# Side-chain replacements in a nanobody against a GNAT family acetyltransferase

The surface that this nanobody covers on a GNAT family acetyltransferase from Haloquadratum walsbyi spans the N-terminal strand, two helices and the adjoining loops. It presents exposed backbone, small nonpolar patches and several acidic side chains.

Target sequence: MQDTITIEHPSVGAVNEITDMWVELAADQREYESYIQPEESREAVREMIAHRIASDCVYVACVETDGQEQEQTQILGFVTYEIERGAYALSETRGIIQNLYVTPSKRGAGIGTQLLCAAEDKLHNQGATVITLETLAENTRAQEFYRQHGYDAHRVQFERTLDFTEEN

Starting nanobody: QLQLVESGGGLVQAGGSLRLSCTASGRPNIMGWFRQGPGKEREFVALINWRRGRTYYADSVKGRFTISRDNAKNTLYLQMNSLKSEDTAVYYCAAYKADEDGSKYRQYWGKGTRVTVSS

Predicted structure:
Amino acid sequence: MQDTITIEHPSVGAVNEITDMWVELAADQREYESYIQPEESREAVREMIAHRIASDCVYVACVETDGQEQEQTQILGFVTYEIERGAYALSETRGIIQNLYVTPSKRGAGIGTQLLCAAEDKLHNQGATVITLETLAENTRAQEFYRQHGYDAHRVQFERTLDFTEEN
Amino acid sequence: QLQLVESGGGLVQAGGSLRLSCTASGRPNIMGWFRQGPGKEREFVALINWRRGRTYYADSVKGRFTISRDNAKNTLYLQMNSLKSEDTAVYYCAAYKADEDGSKYRQYWGKGTRVTVSS
Repeated sequence: MQDTITIEHPSVGAVNEITDMWVELAADQREYESYIQPEESREAVREMIAHRIASDCVYVACVETDGQEQEQTQILGFVTYEIERGAYALSETRGIIQNLYVTPSKRGAGIGTQLLCAAEDKLHNQGATVITLETLAENTRAQEFYRQHGYDAHRVQFERTLDFTEEN
Repeated sequence: QLQLVESGGGLVQAGGSLRLSCTASGRPNIMGWFRQGPGKEREFVALINWRRGRTYYADSVKGRFTISRDNAKNTLYLQMNSLKSEDTAVYYCAAYKADEDGSKYRQYWGKGTRVTVSS
């Protein structure tokens, strides 16, 4: 019973594994009406993840073994984040949590909370005074998770489907 | 090397209460409780961010269990009220402690304390 889990900044060697998890996350979000096409996004996301790894903007949850084998590390989840770089001057420095994912077999074990807390601490140390994230409106479980962690709604996005077939 | 020592487990009647304690040999970043029932996987119960004191609970224990800490004693508590037979498990204290530069959080476990809820 020596199953140890770490939260750490990954090496660049983990880019493809994390990208695969992102594709899984994006596919899961289709049940909540996400418009993202996971496989068509893979190339761009891979580049974004590599950039964030290089700037220490990713944490992974890993199973730690006694050996020093880097290539066989099992990643159980990840979080990506950044300091917001907007076009506007803002009264607060804002951090963004963009992705938070835990492999289905390990959900309910507090790993998501541990990843989120690590990202929040890092963003705070980088000067963020507010942290933002988004969830899909139909994803009520994710909304409850973030409310439990102290997040409140700040901005609401509305949409309307355009129907041009009613024209005569 | 963070060491965690649990205490407070025992036999209790359904509807009753117990308080678990876990003393840490150093200051962690996050501490919490997990449990493993007979024939089941280990599951999350509650966590607390040590510096900020914010708490997080599994749905199954919300409203019945309260996690808290005493900074001066490096001690974590779990107050368990309205206990049910389903709460029977070995309860493990867990902690995460960051390396000096924040690049890695290491997980530490206690040996566990047994809670048995009789009907």

All structures and outcomes described here come from computation, and none from experiment. Residues are numbered sequentially along each chain, without an antibody numbering scheme.

## Arg51Ser

Binder Arg51, in CDR2, forms a salt bridge with target Asp121. With serine in its place, predicted binding is essentially unchanged, and arginine stays. Ser51 makes no stable target contact, which suggests that the bridge contributes little, as is common for ion pairs exposed to water.

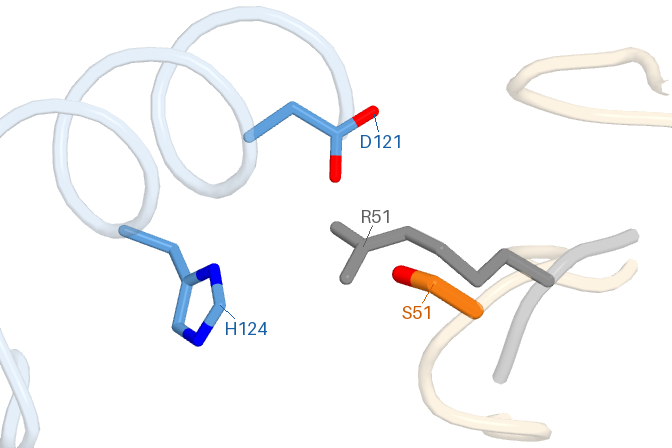
Arg51Ser is shown with the old side chain in gray, the new one in orange and target Asp121 and His124 in blue. Dashes in these pictures mark polar contacts in a single prediction; the text counts only contacts that most of the models share.

## Ser103Val

Valine replaces binder Ser103, a CDR3 residue whose backbone hydrogen-bonds to that of target His9. The variant is a poorer predicted binder and is set aside. It cannot be placed reliably on the target, so the cause is uncertain; a branched side chain may suit the loop poorly in this particular pose.

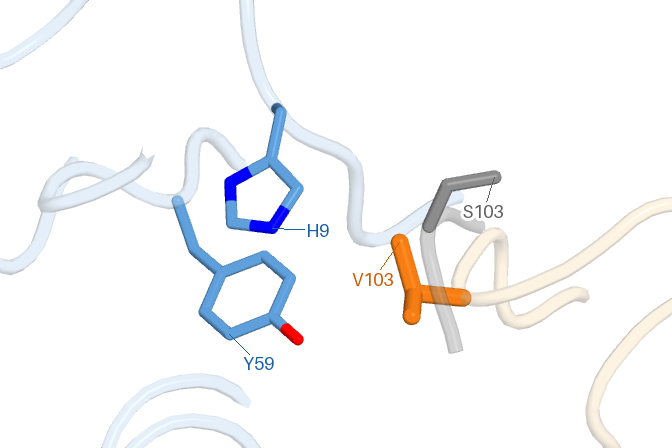
Ser103Val is shown with target His9 and Tyr59.

## Tyr105Val

Binder Tyr105 in CDR3 pairs its backbone with target Ile7 and rests against Ile7, Tyr59 and Ala118. Changing it to valine is expected to reduce affinity greatly, so tyrosine remains. No dependable pose emerges, but valine is probably too short to bridge the target's strands and helix as the ring does.

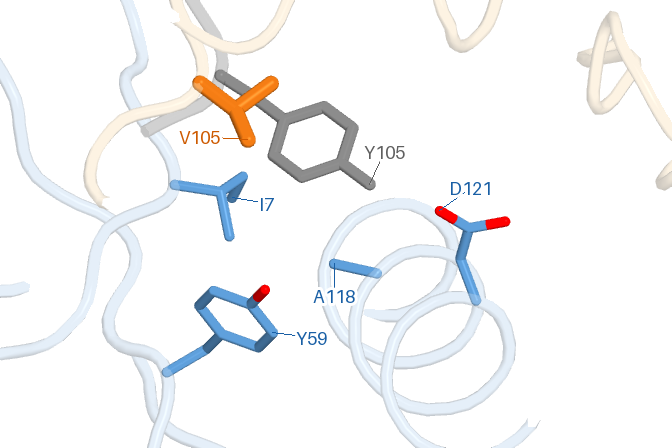
Tyr105Val is shown with target Ile7, Tyr59, Ala118 and Asp121.

## Lys104Asp

The adjacent binder Lys104 lies against target Thr6 and Glu8 and forms a salt bridge with Glu64. The aspartate variant scores far below the best design so far and is dropped. Its placement is uncertain, although the likely penalty is a lost ion pair combined with repulsion from both glutamates.

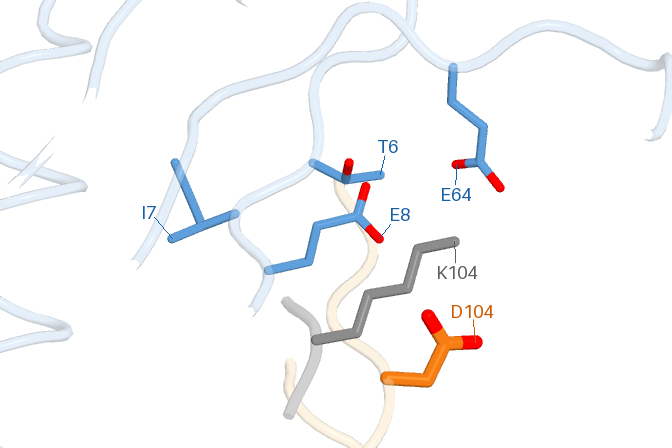
Lys104Asp is laid onto the earlier design's pose, with target Thr6, Ile7, Glu8 and Glu64.

## Asn49Ile

Binder Asn49 in CDR2 only grazes target Cys117 and Asp121. Isoleucine here performs about equally in silico and is not adopted. It settles against Cys117, and binder Ile30 gains contact with target Gln114, but this extra packing appears to bring no net benefit.

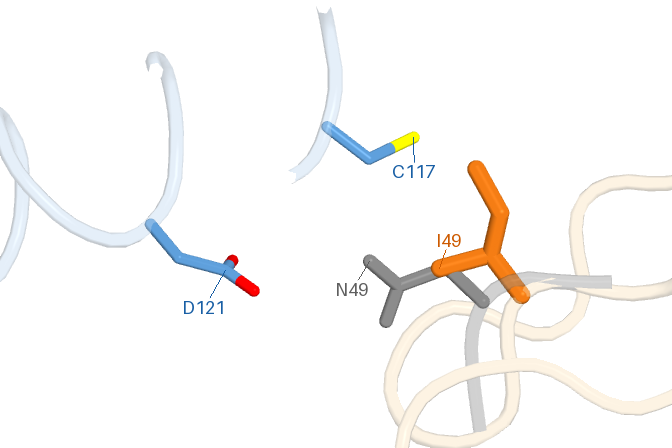
Asn49Ile is shown with target Cys117 and Asp121.

## Arg52Lys

This step puts lysine in place of binder Arg52, which forms a salt bridge from CDR2 to target Glu120. The variant scores about level with the best design so far, and arginine is retained. Lys52 has no lasting target contact, and binder Tyr96 leaves target Ile7, suggesting that neither lost interaction matters much.

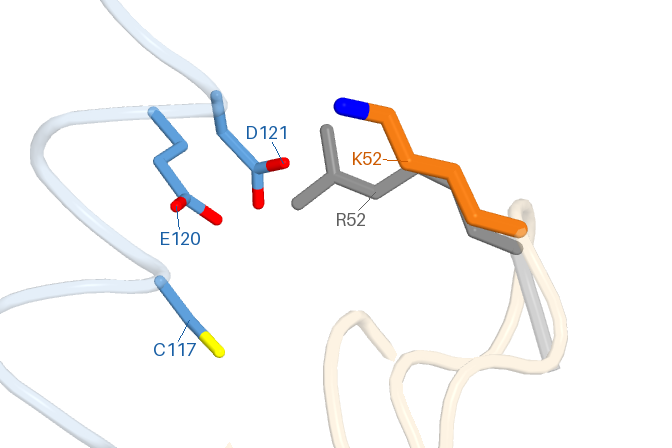
Arg52Lys is shown with target Cys117, Glu120 and Asp121.

## Gln107Ser

Binder Gln107, late in CDR3, leans on target Ile5 and hydrogen-bonds to its backbone. With serine, predicted binding is stronger, and the replacement is carried forward. Ser107 merely brushes target Thr4 and Ile5, while binder Tyr96 loses contact with target Ile7. These contacts do not explain the gain, though a small residue may fit more easily beside the strand.

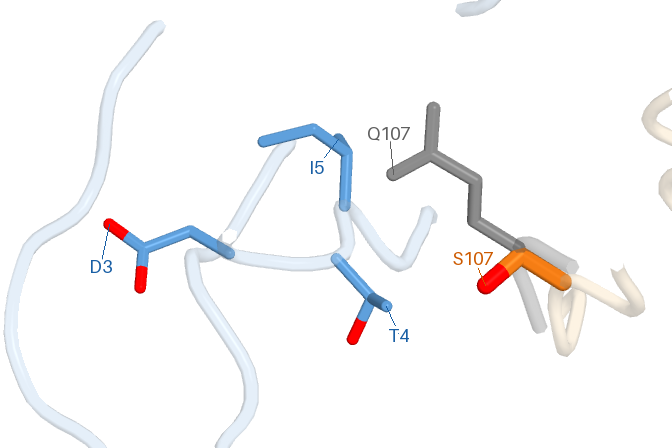
Gln107Ser is shown with target Asp3, Thr4 and Ile5.

## Ile30His

Histidine replaces binder Ile30, a CDR1 residue that sits against Cys117 on a target helix. The variant outperforms the Ser107 design in silico by a wide margin and becomes the best design so far.

His30 keeps the Cys117 contact and also touches and hydrogen-bonds to target Asp121. The pose shifts: binder framework residue Phe34 meets target Gly110 and Thr113, binder Phe44 moves from target Ala109 and Gly110 to Gln148, and binder Arg52 loses its bridge to target Glu120. A ring that both packs and donates a hydrogen bond plausibly suits this partly acidic patch, and the rearranged framework contacts may contribute as well.

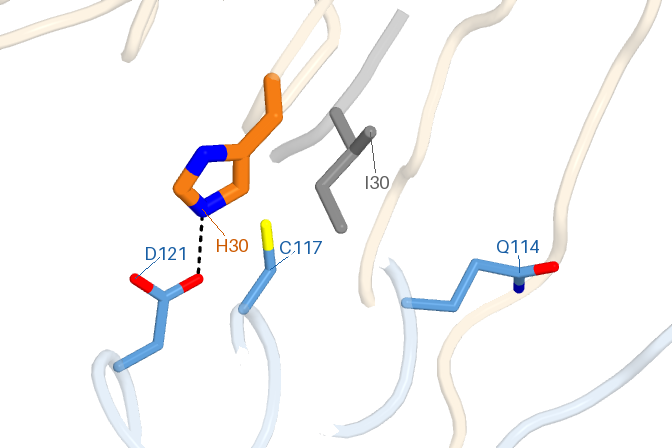
Ile30His is shown with target Gln114, Cys117 and Asp121.

## Tyr96Leu

In the shifted pose, binder Tyr96, early in CDR3, covers target Thr113, Gln114 and Cys117. The leucine variant is a better predicted binder and is kept. Leu96 touches only Gln114, and binder Lys104 loses a salt bridge to target Glu8. Leucine may fit against the helix with less crowding than an aromatic ring.

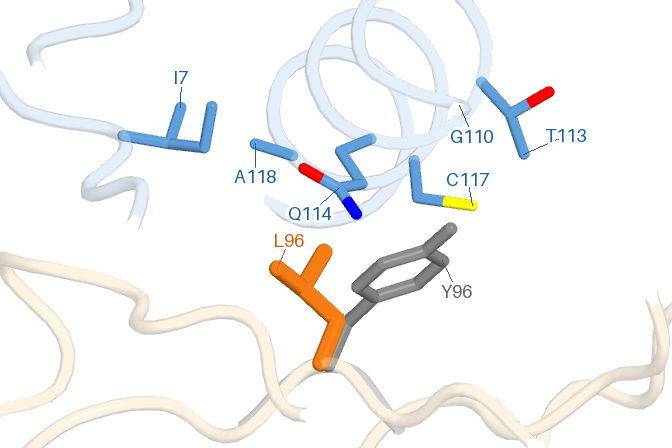
Tyr96Leu is shown with target residues including Thr113, Gln114 and Cys117.

## Ser107Leu

Binder Ser107 now pairs backbone to backbone with target Ile5 and makes a further hydrogen bond to that residue's main chain. Leucine here is expected to reduce affinity, so serine stays. Leu107 preserves the pairing and packs against target Ile5 and Gln114, but lacks the additional bond. This strand edge seems to favor a small polar group over added bulk.

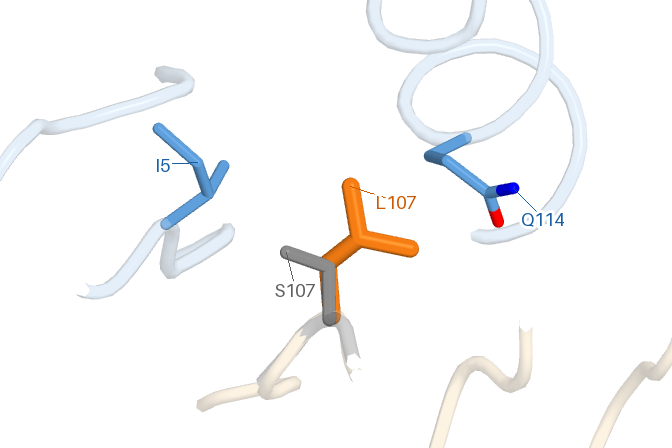
Ser107Leu is shown with target Ile5 and Gln114.

## Ser103Thr

Binder Ser103 by now only skims target Ile7, Glu8, His9 and Tyr59. Threonine leaves predicted binding much the same and is not carried forward. Its contacts are equally faint. Since threonine is branched like valine, this tolerance may reflect the changed pose, in which the backbone bond to His9 is absent.

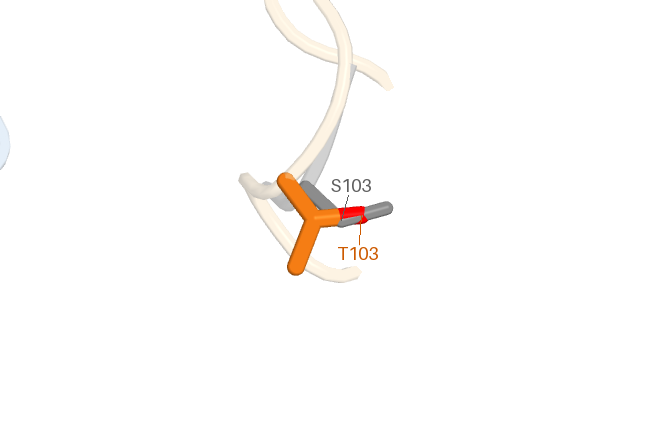
Ser103Thr is shown with no target residue close enough to be drawn.

## Leu96Ser

Serine replaces binder Leu96, which rests on target Gln114. Predicted binding is far weaker, and leucine is retained. Ser96 has no persistent target contact, and binder His30, Phe34 and Phe44 lose their packing against target Asp121, Thr113 and Gln148, respectively. New contacts elsewhere, including hydrogen bonds from binder Asn49 to target Asp121 and binder Ser103 to target His9, do not compensate. The nonpolar bulk of leucine probably helps seat the surrounding interface.

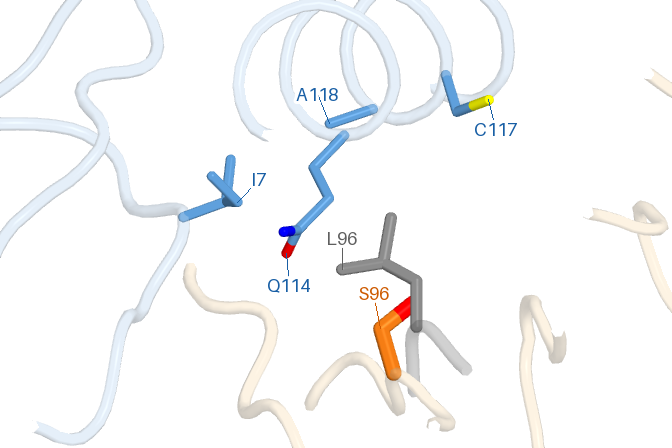
Leu96Ser is shown with target Ile7, Gln114, Cys117 and Ala118.

## Ser103Leu

Binder Ser103, still only loosely near target Ile7, Glu8, His9 and Tyr59, becomes leucine. The variant scores roughly on par with the best design so far, which is left unchanged. Leu103 hardly reaches Ile7, Glu8 and Tyr59, so it presumably buries too little surface to matter.

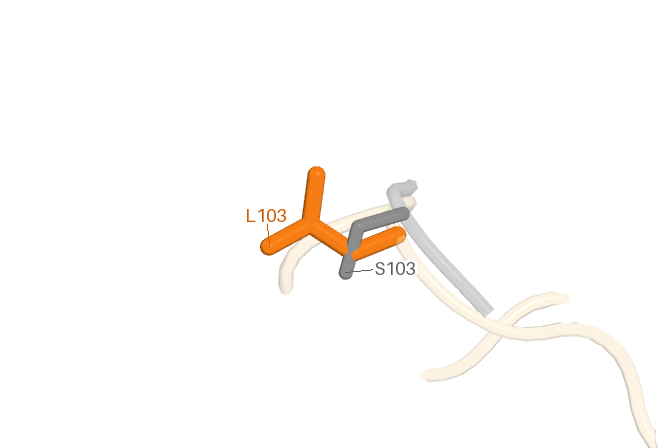
Ser103Leu is shown without target residues, as none is near enough to be drawn.

## Leu96Phe

This step exchanges binder Leu96, in contact with target Gln114, for phenylalanine. The variant underperforms in silico and is discarded. Phe96 covers target Thr113, Gln114 and Cys117 as tyrosine does, and the bridge from binder Lys104 to target Glu8 returns. Both aromatics trail leucine, which points to the ring, more than the tyrosine hydroxyl, as the likely drawback.

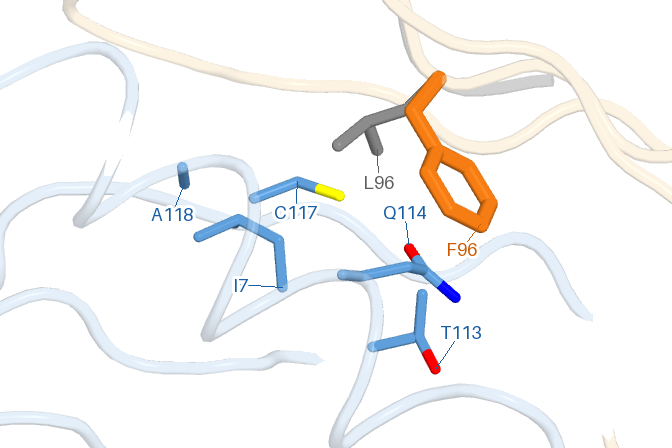
Leu96Phe is shown with target Ile7, Thr113, Gln114, Cys117 and Ala118.

## Leu96Val

Valine takes the place of binder Leu96 opposite target Gln114. The result is a much poorer predicted binder, so leucine stays. Without a trustworthy pose, the contacts offer no explanation. Valine is shorter and branches nearer the backbone, so nonpolar character is probably insufficient without the reach of leucine.

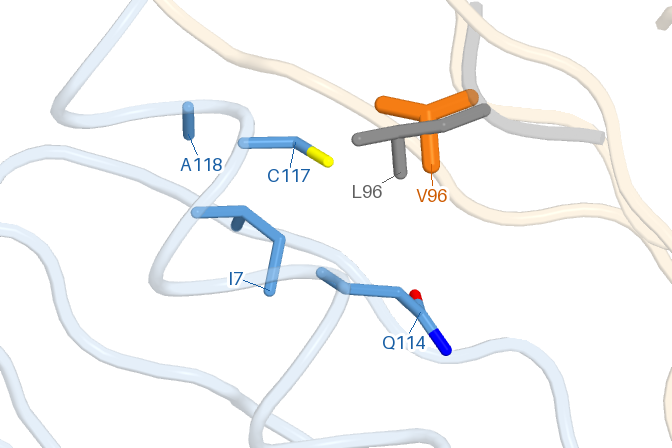
Leu96Val is shown with target Ile7, Gln114, Cys117 and Ala118.

## Ile30His + Tyr96Leu + Gln107Ser

The best design overall carries Ile30His + Tyr96Leu + Gln107Ser. Its predicted binding is far stronger than that of the starting nanobody, and its interface is modelled with confidence.

Final nanobody: QLQLVESGGGLVQAGGSLRLSCTASGRPNHMGWFRQGPGKEREFVALINWRRGRTYYADSVKGRFTISRDNAKNTLYLQMNSLKSEDTAVYYCAALKADEDGSKYRSYWGKGTRVTVSS

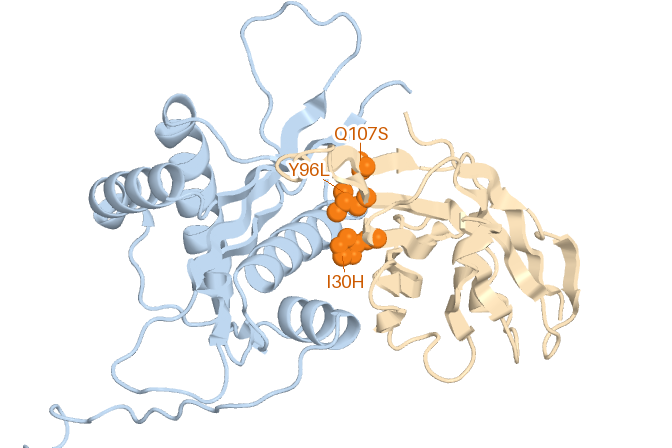
The whole final complex is shown with the target in pale blue, the binder in pale orange and the side chains that differ from the start as orange spheres.

## What the target wants from a binder

Along the target's N-terminal strand, the predictions favor backbone pairing by CDR3. They prefer a large aromatic residue at binder position 105 against target Ile7 and Ala118, a positive charge at 104 facing target Glu64, and a small polar residue at 107 beside target Ile5. On the neighboring helix, they favor histidine at binder position 30, hydrogen-bonded to target Asp121, and leucine at 96 against target Gln114. Binder Phe34, Phe44, Leu47 and Tyr56 add modelled packing, although no step tests them.

The predictions disfavor an acidic residue at binder position 104, valine at 105, bulk at 107, and either short or aromatic side chains at 96. The replacements tried at 49, 51 and 52 make little difference before the pose shifts. Position 103 tolerates threonine and leucine afterward, though valine fares worse beforehand. Overall, the predictions reward a side chain whose size and polarity match its site more than one that simply adds contacts.